# Reworking a minibinder against a Eubacteriales thioredoxin

Target thioredoxin: MVLCPNHRLCPRFGVSYPQQNKQTLKGALNMAITTINQDNFEEKVTNAASPVLLDFWAAWCGPCTMLSPVVEELAQEHPEISFGKVNVDDVPELAQKYQISAIPTLLLFRDGKPVDMSIGVKSKEELEAFLK

Starting binder, 69 residues: SSDLEMQRMLREISEEFLRRLEEGDYDDEEAALKVFEEVLRERGGDDLPEHQAKFNFFMTFRQYLKRKQ

Structure prediction before any mutation:
């Protein structure tokens, strides 16, 4: 209902909630995008040598789900950028720290610092321009 | 530009909602939701996409409860 734990009935399906029934369509499953939490944020984001793009999302957020495949395509095409995702239900502290007021939001980091932000659903072309 | 306007409105809604929560010492989600709906109406947020309003309420109320503890 309000807190929307709908997809979280089971603790984890290993490769997340949509994994087995339809995720067999490609082998690029999960390899390109890292799940970010408080435990790995410093290593994966703060101390990263390359730029990092963080996708702030929630399972109950329909537009977040619409954006997900576009971000996955970008991750495959831009190996020079590290891609991560932050589930705001699981890690509200990170959303608070970076003052995320809307989802989906893509936050771009360079040298461990946020340098740009893209709010809402965007086309692949718009996000290519954003990453430049 | 409209993204920046939405961001500013959401931030202003969150700040006002938090202020009212602190004044009223609410800890019941249903009561807090009624307050949030009042803030939305007053600030022109009644046409916000549902997922944005839900996120704004969720994050702000969680922040309030955490500070209250």
């Amino acid at each position: 209902m309000v807190l929307c734990p709908n997809h979280r009935l089971c603790p984890r399906f290993g490769v997340s909630y949509p994994q087995q029934n339809k995720q067999t369509l490609k082998g690029a499953l999960n390899m390109a995008i890292t799940t970010i939490n408080q435990d790995n944020f410093e290593e994966k984001v703060t101390n990263a040598a390359s730029p990092v793009l963080l996708d702030f999302w929630a399972a109950w957020c329909g537009p977040c789900t619409m954006l997900s495949p576009v971000v996955e395509e970008l991750a495959q095409e831009h190996p020079e950028i590290s891609f991560g995702k932050v589930n705001v239900d699981d890690v509200p502290e990170l959303a608070q720290k970076y003052q995320i007021s809307a989802i989906p939001t893509l936050l771009l980091f360079r040298d461990g610092k946020p340098v740009d932000m893209s709010i809402g659903v965007k086309s692949k072309e718009e996000l290519e321009a954003f990453l430049k | 530009s409209s993204d920046l306007e939405m961001q500013r409105m959401l931030r202003e809604i969150s700040e006002e909602f938090l202020r009212r929560l602190e004044e009223g010492d609410y800890d019941d989600e249903e009561a807090a939701l009624k307050v949030f709906e009042e803030v939305l109406r007053e600030r022109g947020g009644d046409d916000l996409p549902e997922h944005q309003a839900k996120f704004n309420f969720f994050m702000t109320f969680r922040q309030y409860l955490k500070r209250k503890q």

The binder's helix 3 lies across target Trp60, Pro63, Val88, Pro92 and the Ile100–Ile103 loop. Helix 1 reaches target Ser101, Ile119 and Lys122. All structures and binding effects here come from computation, not experiment.

Each step makes replacements in the binder and is compared with the running best, initially the starting design.

## Step 1: Gln7Ser/Gln63Tyr

Predicted binding is weaker with Gln7Ser/Gln63Tyr. In helix 1, Gln7 had hydrogen-bonded to target Ser101 and touched Ile119, while helix 3's Gln63 rested against target Gln96. Serine may be too short to do the same, but the variant cannot be placed reliably.

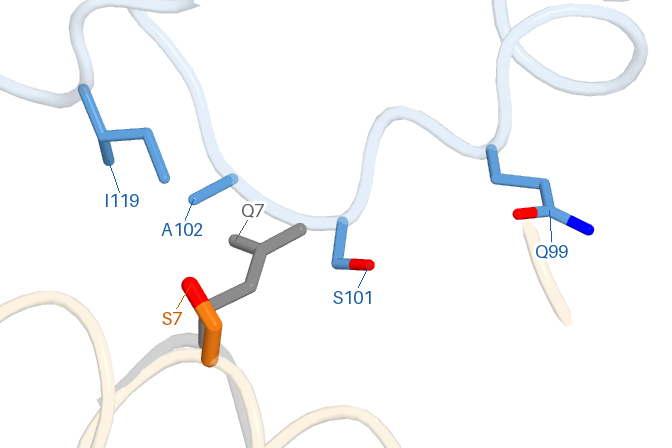
Gln7Ser overlaid on the earlier pose near target Ser101 and Ile119, with the old side chain gray, the new one orange and target residues blue. The close-ups each come from a single predicted structure, whose polar contacts are dashed; some don't hold up in repeat predictions, and the text doesn't count them.

## Step 2: Gly45Met/Lys54Arg

Gly45Met/Lys54Arg is predicted to boost binding and becomes the running best. Loop position 45 has no lasting target contact either way, and Arg54 leans on target Trp60 as lysine did. Elsewhere, binder Asp3 and Arg11 gain hydrogen bonds to the target's Ile119 backbone and Gln99, respectively. These may help, though their link to the replacements is unclear.

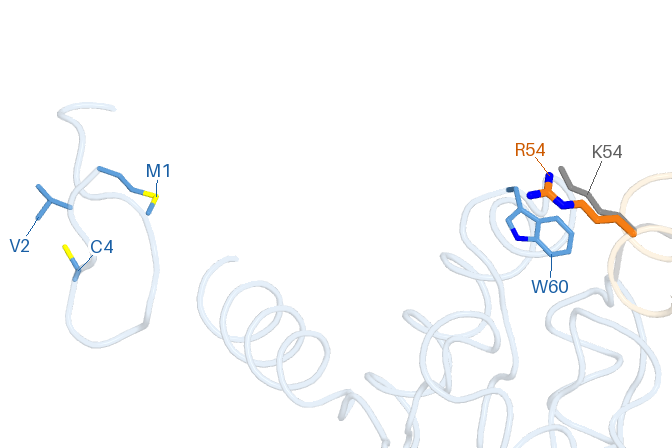
Lys54Arg beside target Trp60.

## Step 3: Met6Thr/His51Arg

Met6Thr/His51Arg makes predicted binding much weaker. Met6 only grazed target Ile119, but His51 sat against target Trp60, Cys61 and Pro63 and hydrogen-bonded to the Ile103 backbone. A long, charged arginine may fit poorly there, though no dependable pose emerges.

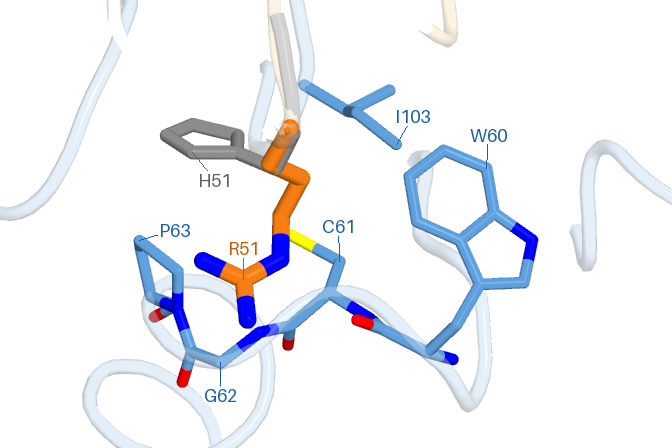
His51Arg overlaid on the earlier pose near target Trp60, Pro63 and Ile103.

## Step 4: Arg11Asn/Phe55Leu

The predicted effect of Arg11Asn/Phe55Leu is strongly negative. Phe55 had nestled against target Val88 and Ile100–Ile103, whereas leucine meets Pro63 in a shifted pose. Asn11 bonds to target Ser101 instead of Gln99. The aromatic ring plausibly holds helix 3 in place.

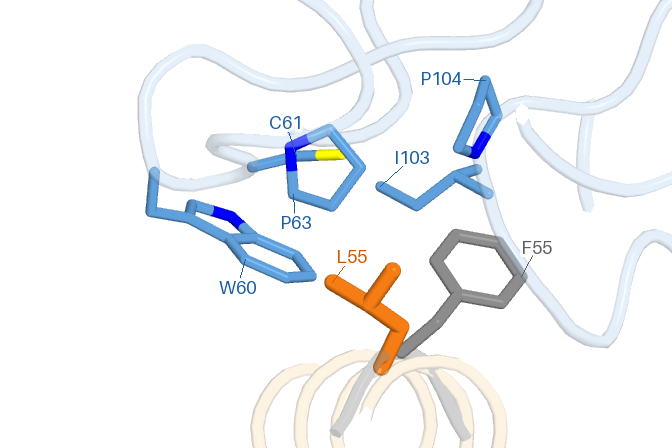
Phe55Leu near target Pro63 and Ile103, with the old binder overlaid on the new pose.

## Step 5: Arg11Gln/Phe55Trp/Asn56Gln

Arg11Gln/Phe55Trp/Asn56Gln is predicted to be very damaging. Tryptophan keeps much of phenylalanine's footprint and bonds to the target's Ile100 backbone, but its bulk may explain why the pose shifts and binder Met59 leaves target Pro92 and Gln96. Gln56 loses asparagine's bond to the target's Ser101 backbone, and Gln11 switches from Gln99 to Ser101.

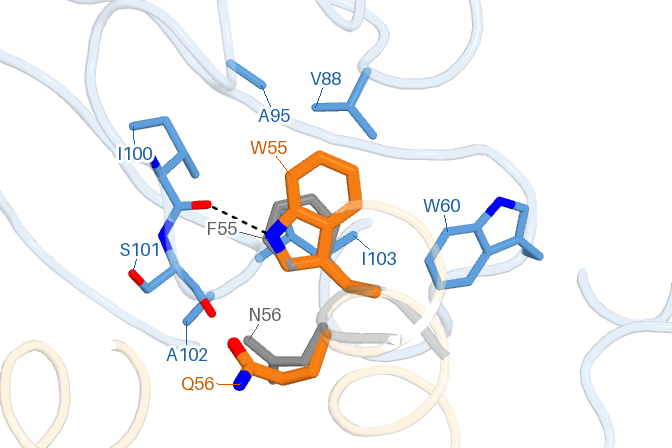
Phe55Trp/Asn56Gln near target Val88 and Ile100–Ile103, with the old binder overlaid on the new pose.

## Step 6: Asp3Ser/Met59Gln/Arg62Lys

Asp3Ser/Met59Gln/Arg62Lys is predicted to diminish binding. Neutral Ser3 loses the salt bridge to target Lys122 and the bond to Ile119's backbone. As the pose shifts, Gln59 trades contact with target Pro92 and Gln96 for a bond to Ile100's backbone, and Lys62 lets go of Pro92. Any of these could contribute.

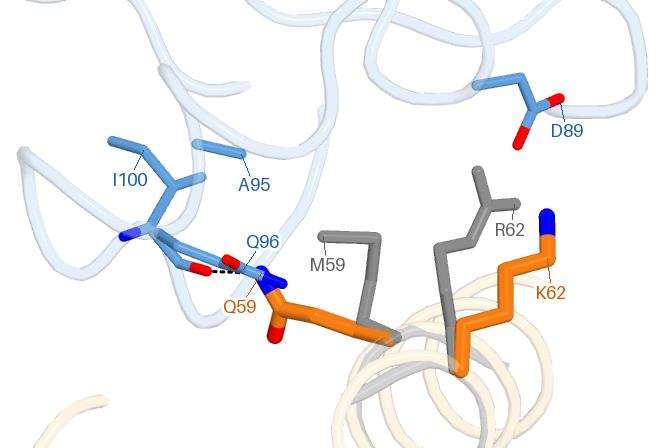
Met59Gln/Arg62Lys near target Gln96 and Ile100, with the old binder overlaid on the new pose.

## Step 7: Gln7Asn/Arg11Gln

With Gln7Asn/Arg11Gln, predicted binding is stronger, and both replacements carry forward. Asn7 retains glutamine's contact with target Met117 and its bond to the Gln99 backbone, adding a bond to Ser101's backbone and contact with Ile119. The shorter amide seems well spaced for this loop. Gln11 engages target Gln99 as arginine did.

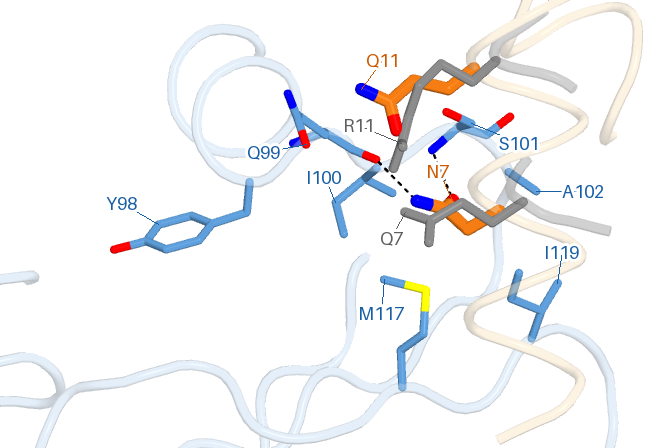
Gln7Asn/Arg11Gln near target Gln99, Ser101 and Met117.

## Step 8: His51Trp/Arg54Trp

Predicted binding falls sharply with His51Trp/Arg54Trp. Trp51 touches target Pro63, Ile103 and Pro104 but lacks histidine's bond to the Ile103 backbone. Trp54 leaves target Trp60 for Pro11. Extra hydrophobic surface apparently fails to make up for these losses.

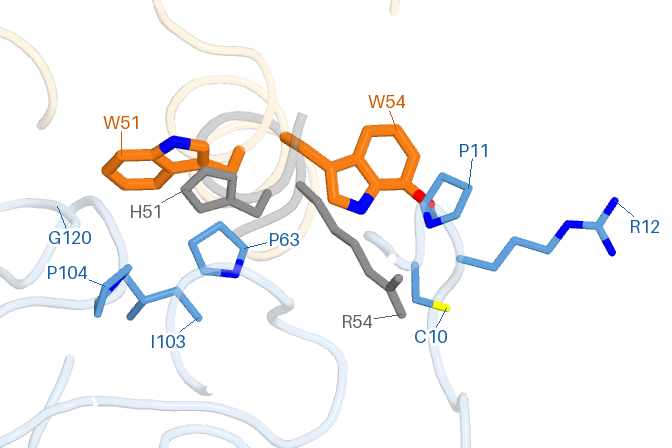
His51Trp/Arg54Trp near target Pro11, Pro63 and Ile103.

## Step 9: Asp3Tyr/Leu4Met

Asp3Tyr/Leu4Met is predicted to diminish binding greatly. Tyrosine removes the charge that paired with target Lys122, and methionine replaces a leucine resting on target Met117. The lost charge is a reasonable suspect, but the variant's placement is too uncertain to tell.

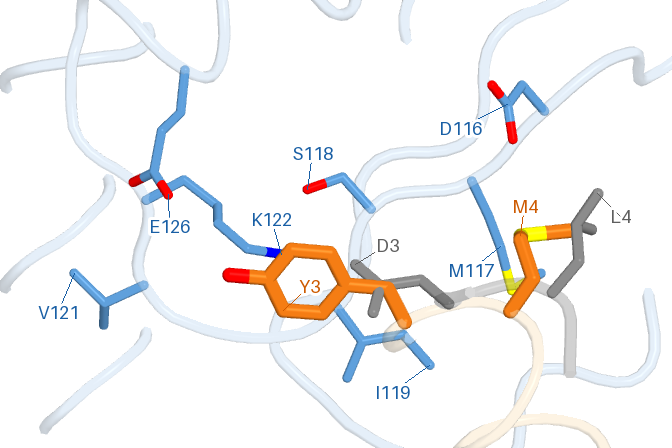
Asp3Tyr/Leu4Met overlaid on the earlier pose near target Met117 and Lys122.

## Step 10: Asp3Ala/Gln52Leu

For Asp3Ala/Gln52Leu, the predicted effect is heavily negative. Alanine cannot form Asp3's salt bridge, and leucine removes the amide of Gln52, which lay against target Ala102. Both helices lose a polar group, and no trustworthy pose results.

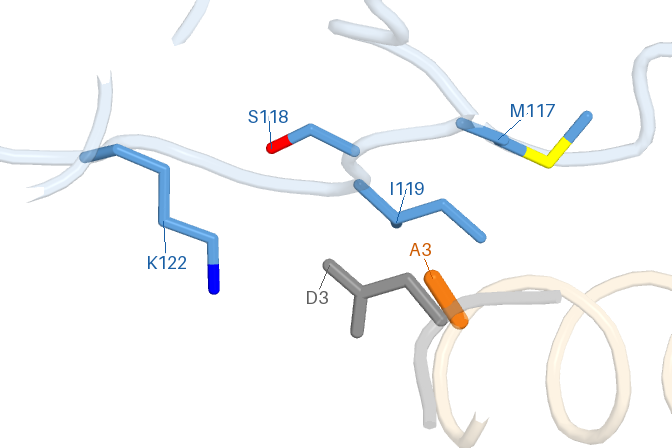
Asp3Ala near target Ile119 and Lys122.

## Step 11: Arg54Trp/Met59Thr

Arg54Trp/Met59Thr leaves predicted binding far weaker. Trp54 again abandons target Trp60, this time for Leu3, Cys4 and Cys10 near the target's N-terminus. The short Thr59 no longer reaches target Pro92 or Gln96, and binder Arg62 loses its salt bridge to Glu93. Helix 3 appears less well secured.

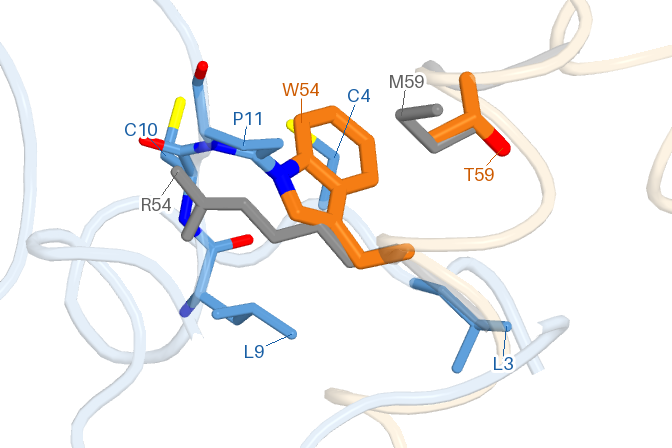
Arg54Trp/Met59Thr with target Leu3, Cys4 and Cys10, and the old binder overlaid on the new pose.

## Step 12: Asp3Thr/Met59Phe

Asp3Thr/Met59Phe is predicted to be highly damaging. Phe59 adds target Val88 and Ala95 to methionine's contacts, but the binder adopts another pose and Thr3 loses aspartate's hold on target Ile119 and Lys122. Broader contact at one position need not improve the whole fit.

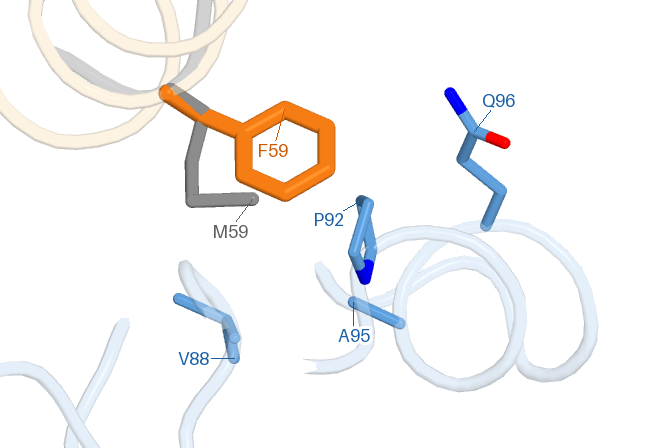
Met59Phe near target Val88, Pro92 and Gln96, with the old binder overlaid on the new pose.

## Step 13: Leu10His/Gln11Asn/His51Ile

Predicted binding is much weaker after Leu10His/Gln11Asn/His51Ile. His10 adds a hydrogen bond to target Ser101, and Asn11 bonds to Gln99's backbone. Ile51 touches target Trp60 and Pro63, but its hydrocarbon side chain cannot bond to Ile103's backbone, a loss that may outweigh those additions.

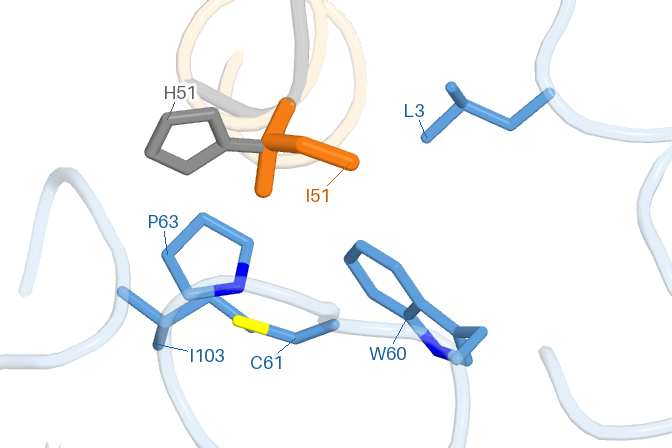
His51Ile near target Trp60, Pro63 and Ile103, with the old binder overlaid on the new pose.

## Step 14: Arg54Lys/Asn56Leu/Phe58Met

Arg54Lys/Asn56Leu/Phe58Met is predicted to be advantageous and becomes the running best. The restored Lys54 stays on target Trp60. Leu56 settles against target Ser101, which asparagine only brushed, and Met58 grazes Trp60 and Asp89, where phenylalanine had no lasting contact. Binder Gln52 regains a bond to the target's Ile103 backbone, and Arg62 switches its salt bridge from Glu93 to Asp89. Helix 3 may sit better overall.

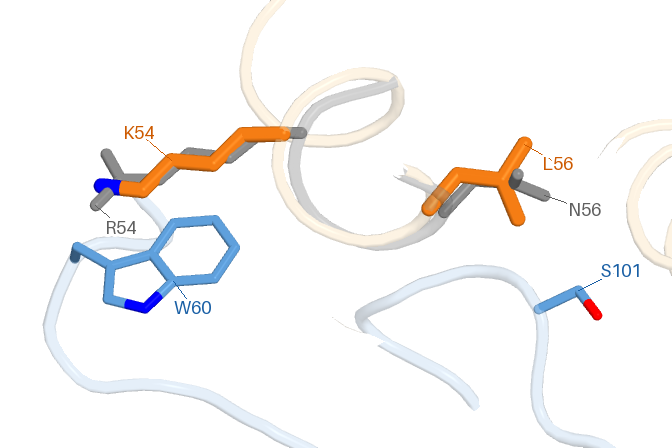
Arg54Lys/Asn56Leu beside target Trp60 and Ser101.

## Step 15: Asn7Val/Gln52Met/Lys54Arg

Asn7Val/Gln52Met/Lys54Arg is predicted to diminish binding substantially. Val7 touches target Met117 and Ile119 but loses the backbone bonds to Gln99 and Ser101, while Met52 loses the bond to Ile103. Arg54 still meets target Trp60, so the missing amides are the likelier cause.

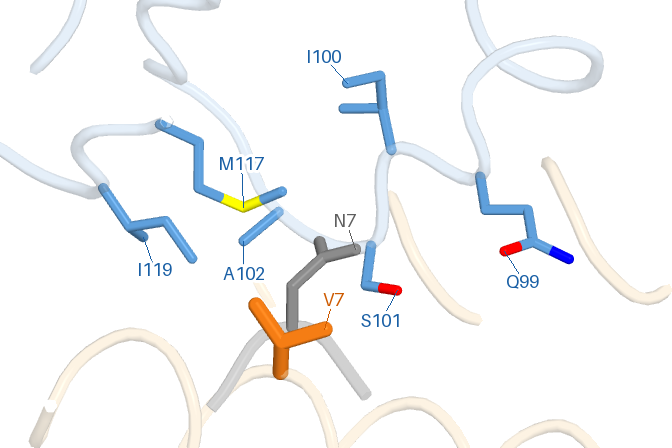
Asn7Val near target Gln99, Ser101 and Met117.

## Step 16: Phe55Tyr/Arg62Tyr

Phe55Tyr/Arg62Tyr is predicted to be tolerated, with little change, and is not carried forward. Tyr55 preserves the ring's contacts and adds a bond to the target's Ile100 backbone. Tyr62 exchanges the salt bridge to target Asp89 for contact with Pro92 and Gln96 and a hydrogen bond to Glu93. Gains and losses may cancel.

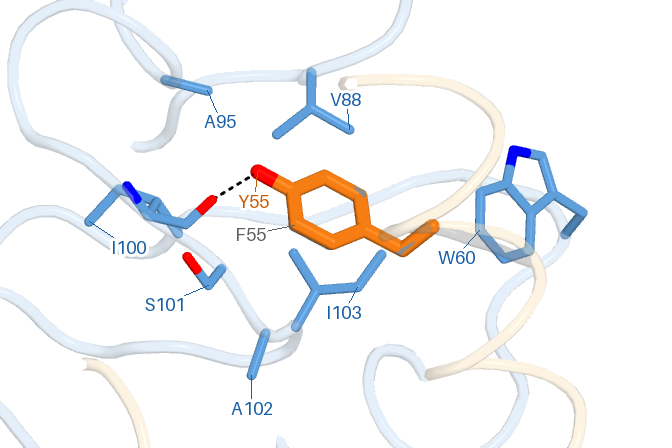
Phe55Tyr near target Val88 and Ile100–Ile103.

## Step 17: Asp3Glu/Phe55Leu

Asp3Glu/Phe55Leu has a large negative predicted effect. Glu3 keeps the salt bridge to target Lys122 but loses the bond to Ile119's backbone. Leu55 ends up against target Trp60, Cys61 and Pro63 in a shifted pose, echoing step 4 and suggesting that hydrophobicity alone is insufficient here.

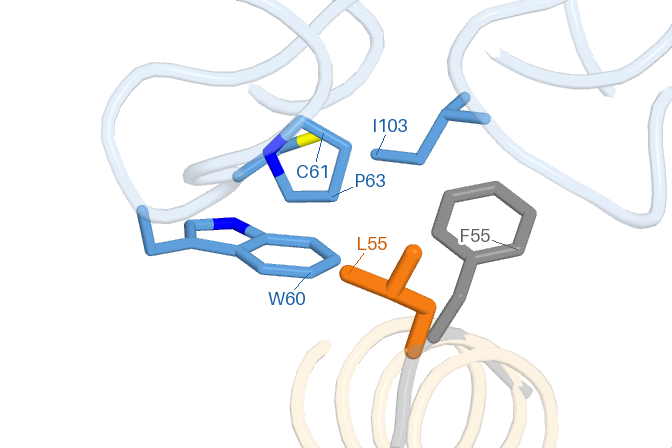
Phe55Leu near target Trp60, Cys61 and Pro63, with the old binder overlaid on the new pose.

## Step 18: Leu4Ile/Leu10Ile/Met59Ser

Predicted binding is about the same with Leu4Ile/Leu10Ile/Met59Ser, so the running best stands. Ile4 moves from target Met117 to Asp116, Ile10 stays on Ser101, and Ser59 gives up Pro92 and scarcely reaches Gln96. New hydrogen bonds from binder Ser2 and Asp3 to target Asp116 and Met117 may compensate.

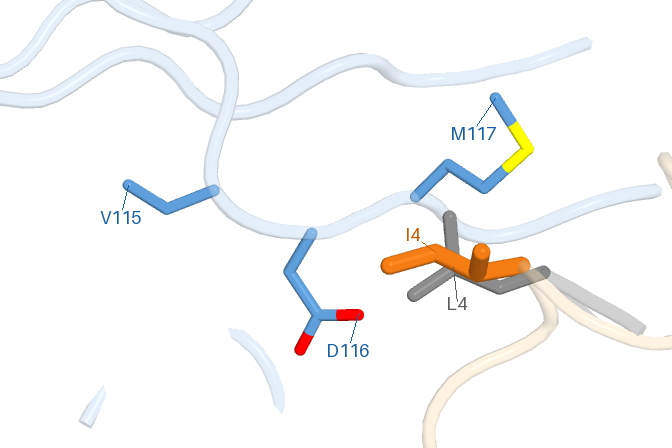
Leu4Ile beside target Asp116 and Met117.

## Step 19: Phe55Gln/Met59Lys

Phe55Gln/Met59Lys makes predicted binding far weaker. Polar and charged side chains replace the nonpolar ones that covered target Val88, Pro92 and Ile100–Ile103. Burying them there is probably costly, though the modelled pose is unreliable.

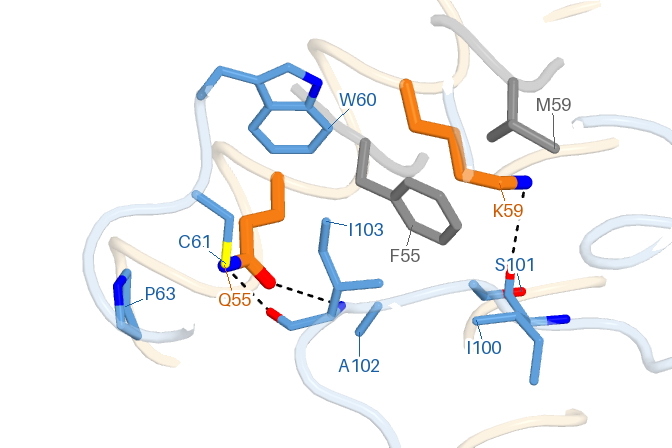
Phe55Gln/Met59Lys near target Trp60 and Ile100–Ile103.

## What the predictions favor

The overall best comes from step 14, with far stronger predicted binding than the start and a confidently modelled interface. It carries Gln7Asn/Arg11Gln/Gly45Met/Asn56Leu/Phe58Met.

Final binder: SSDLEMNRMLQEISEEFLRRLEEGDYDDEEAALKVFEEVLRERGMDDLPEHQAKFLFMMTFRQYLKRKQ

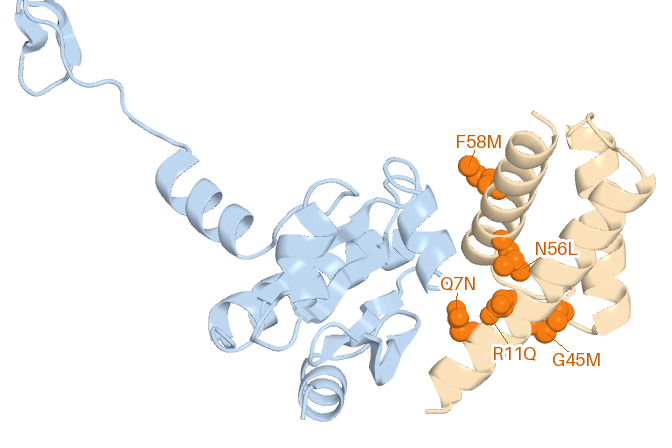
The final complex, with the target pale blue, the binder pale orange and side chains that differ from the start as orange spheres.

Because replacements always came in groups, individual preferences are inferences. On helix 3, the predictions favor phenylalanine or tyrosine at position 55, against target Val88 and Ile100–Ile103. Around it, they favor His51 and Gln52 bonding to the target's Ile103 backbone, lysine or arginine at 54 beside Trp60, and Leu56 against Ser101. Positions 59 and 62 look more flexible, accepting serine and tyrosine respectively in the combinations tried.

On helix 1, they favor Asp3, which engages both target Lys122 and the Ile119 backbone, and Asn7, which bonds to the Gln99–Ser101 backbone. Leucine or isoleucine suits positions 4 and 10, and Gln11 sits well against target Gln99.

The predictions argue against replacing Asp3 or His51, putting tryptophan at 54, or using leucine, tryptophan or glutamine at 55. Above all, they disfavor trading side chains that hydrogen-bond to the target's backbone for purely hydrophobic ones.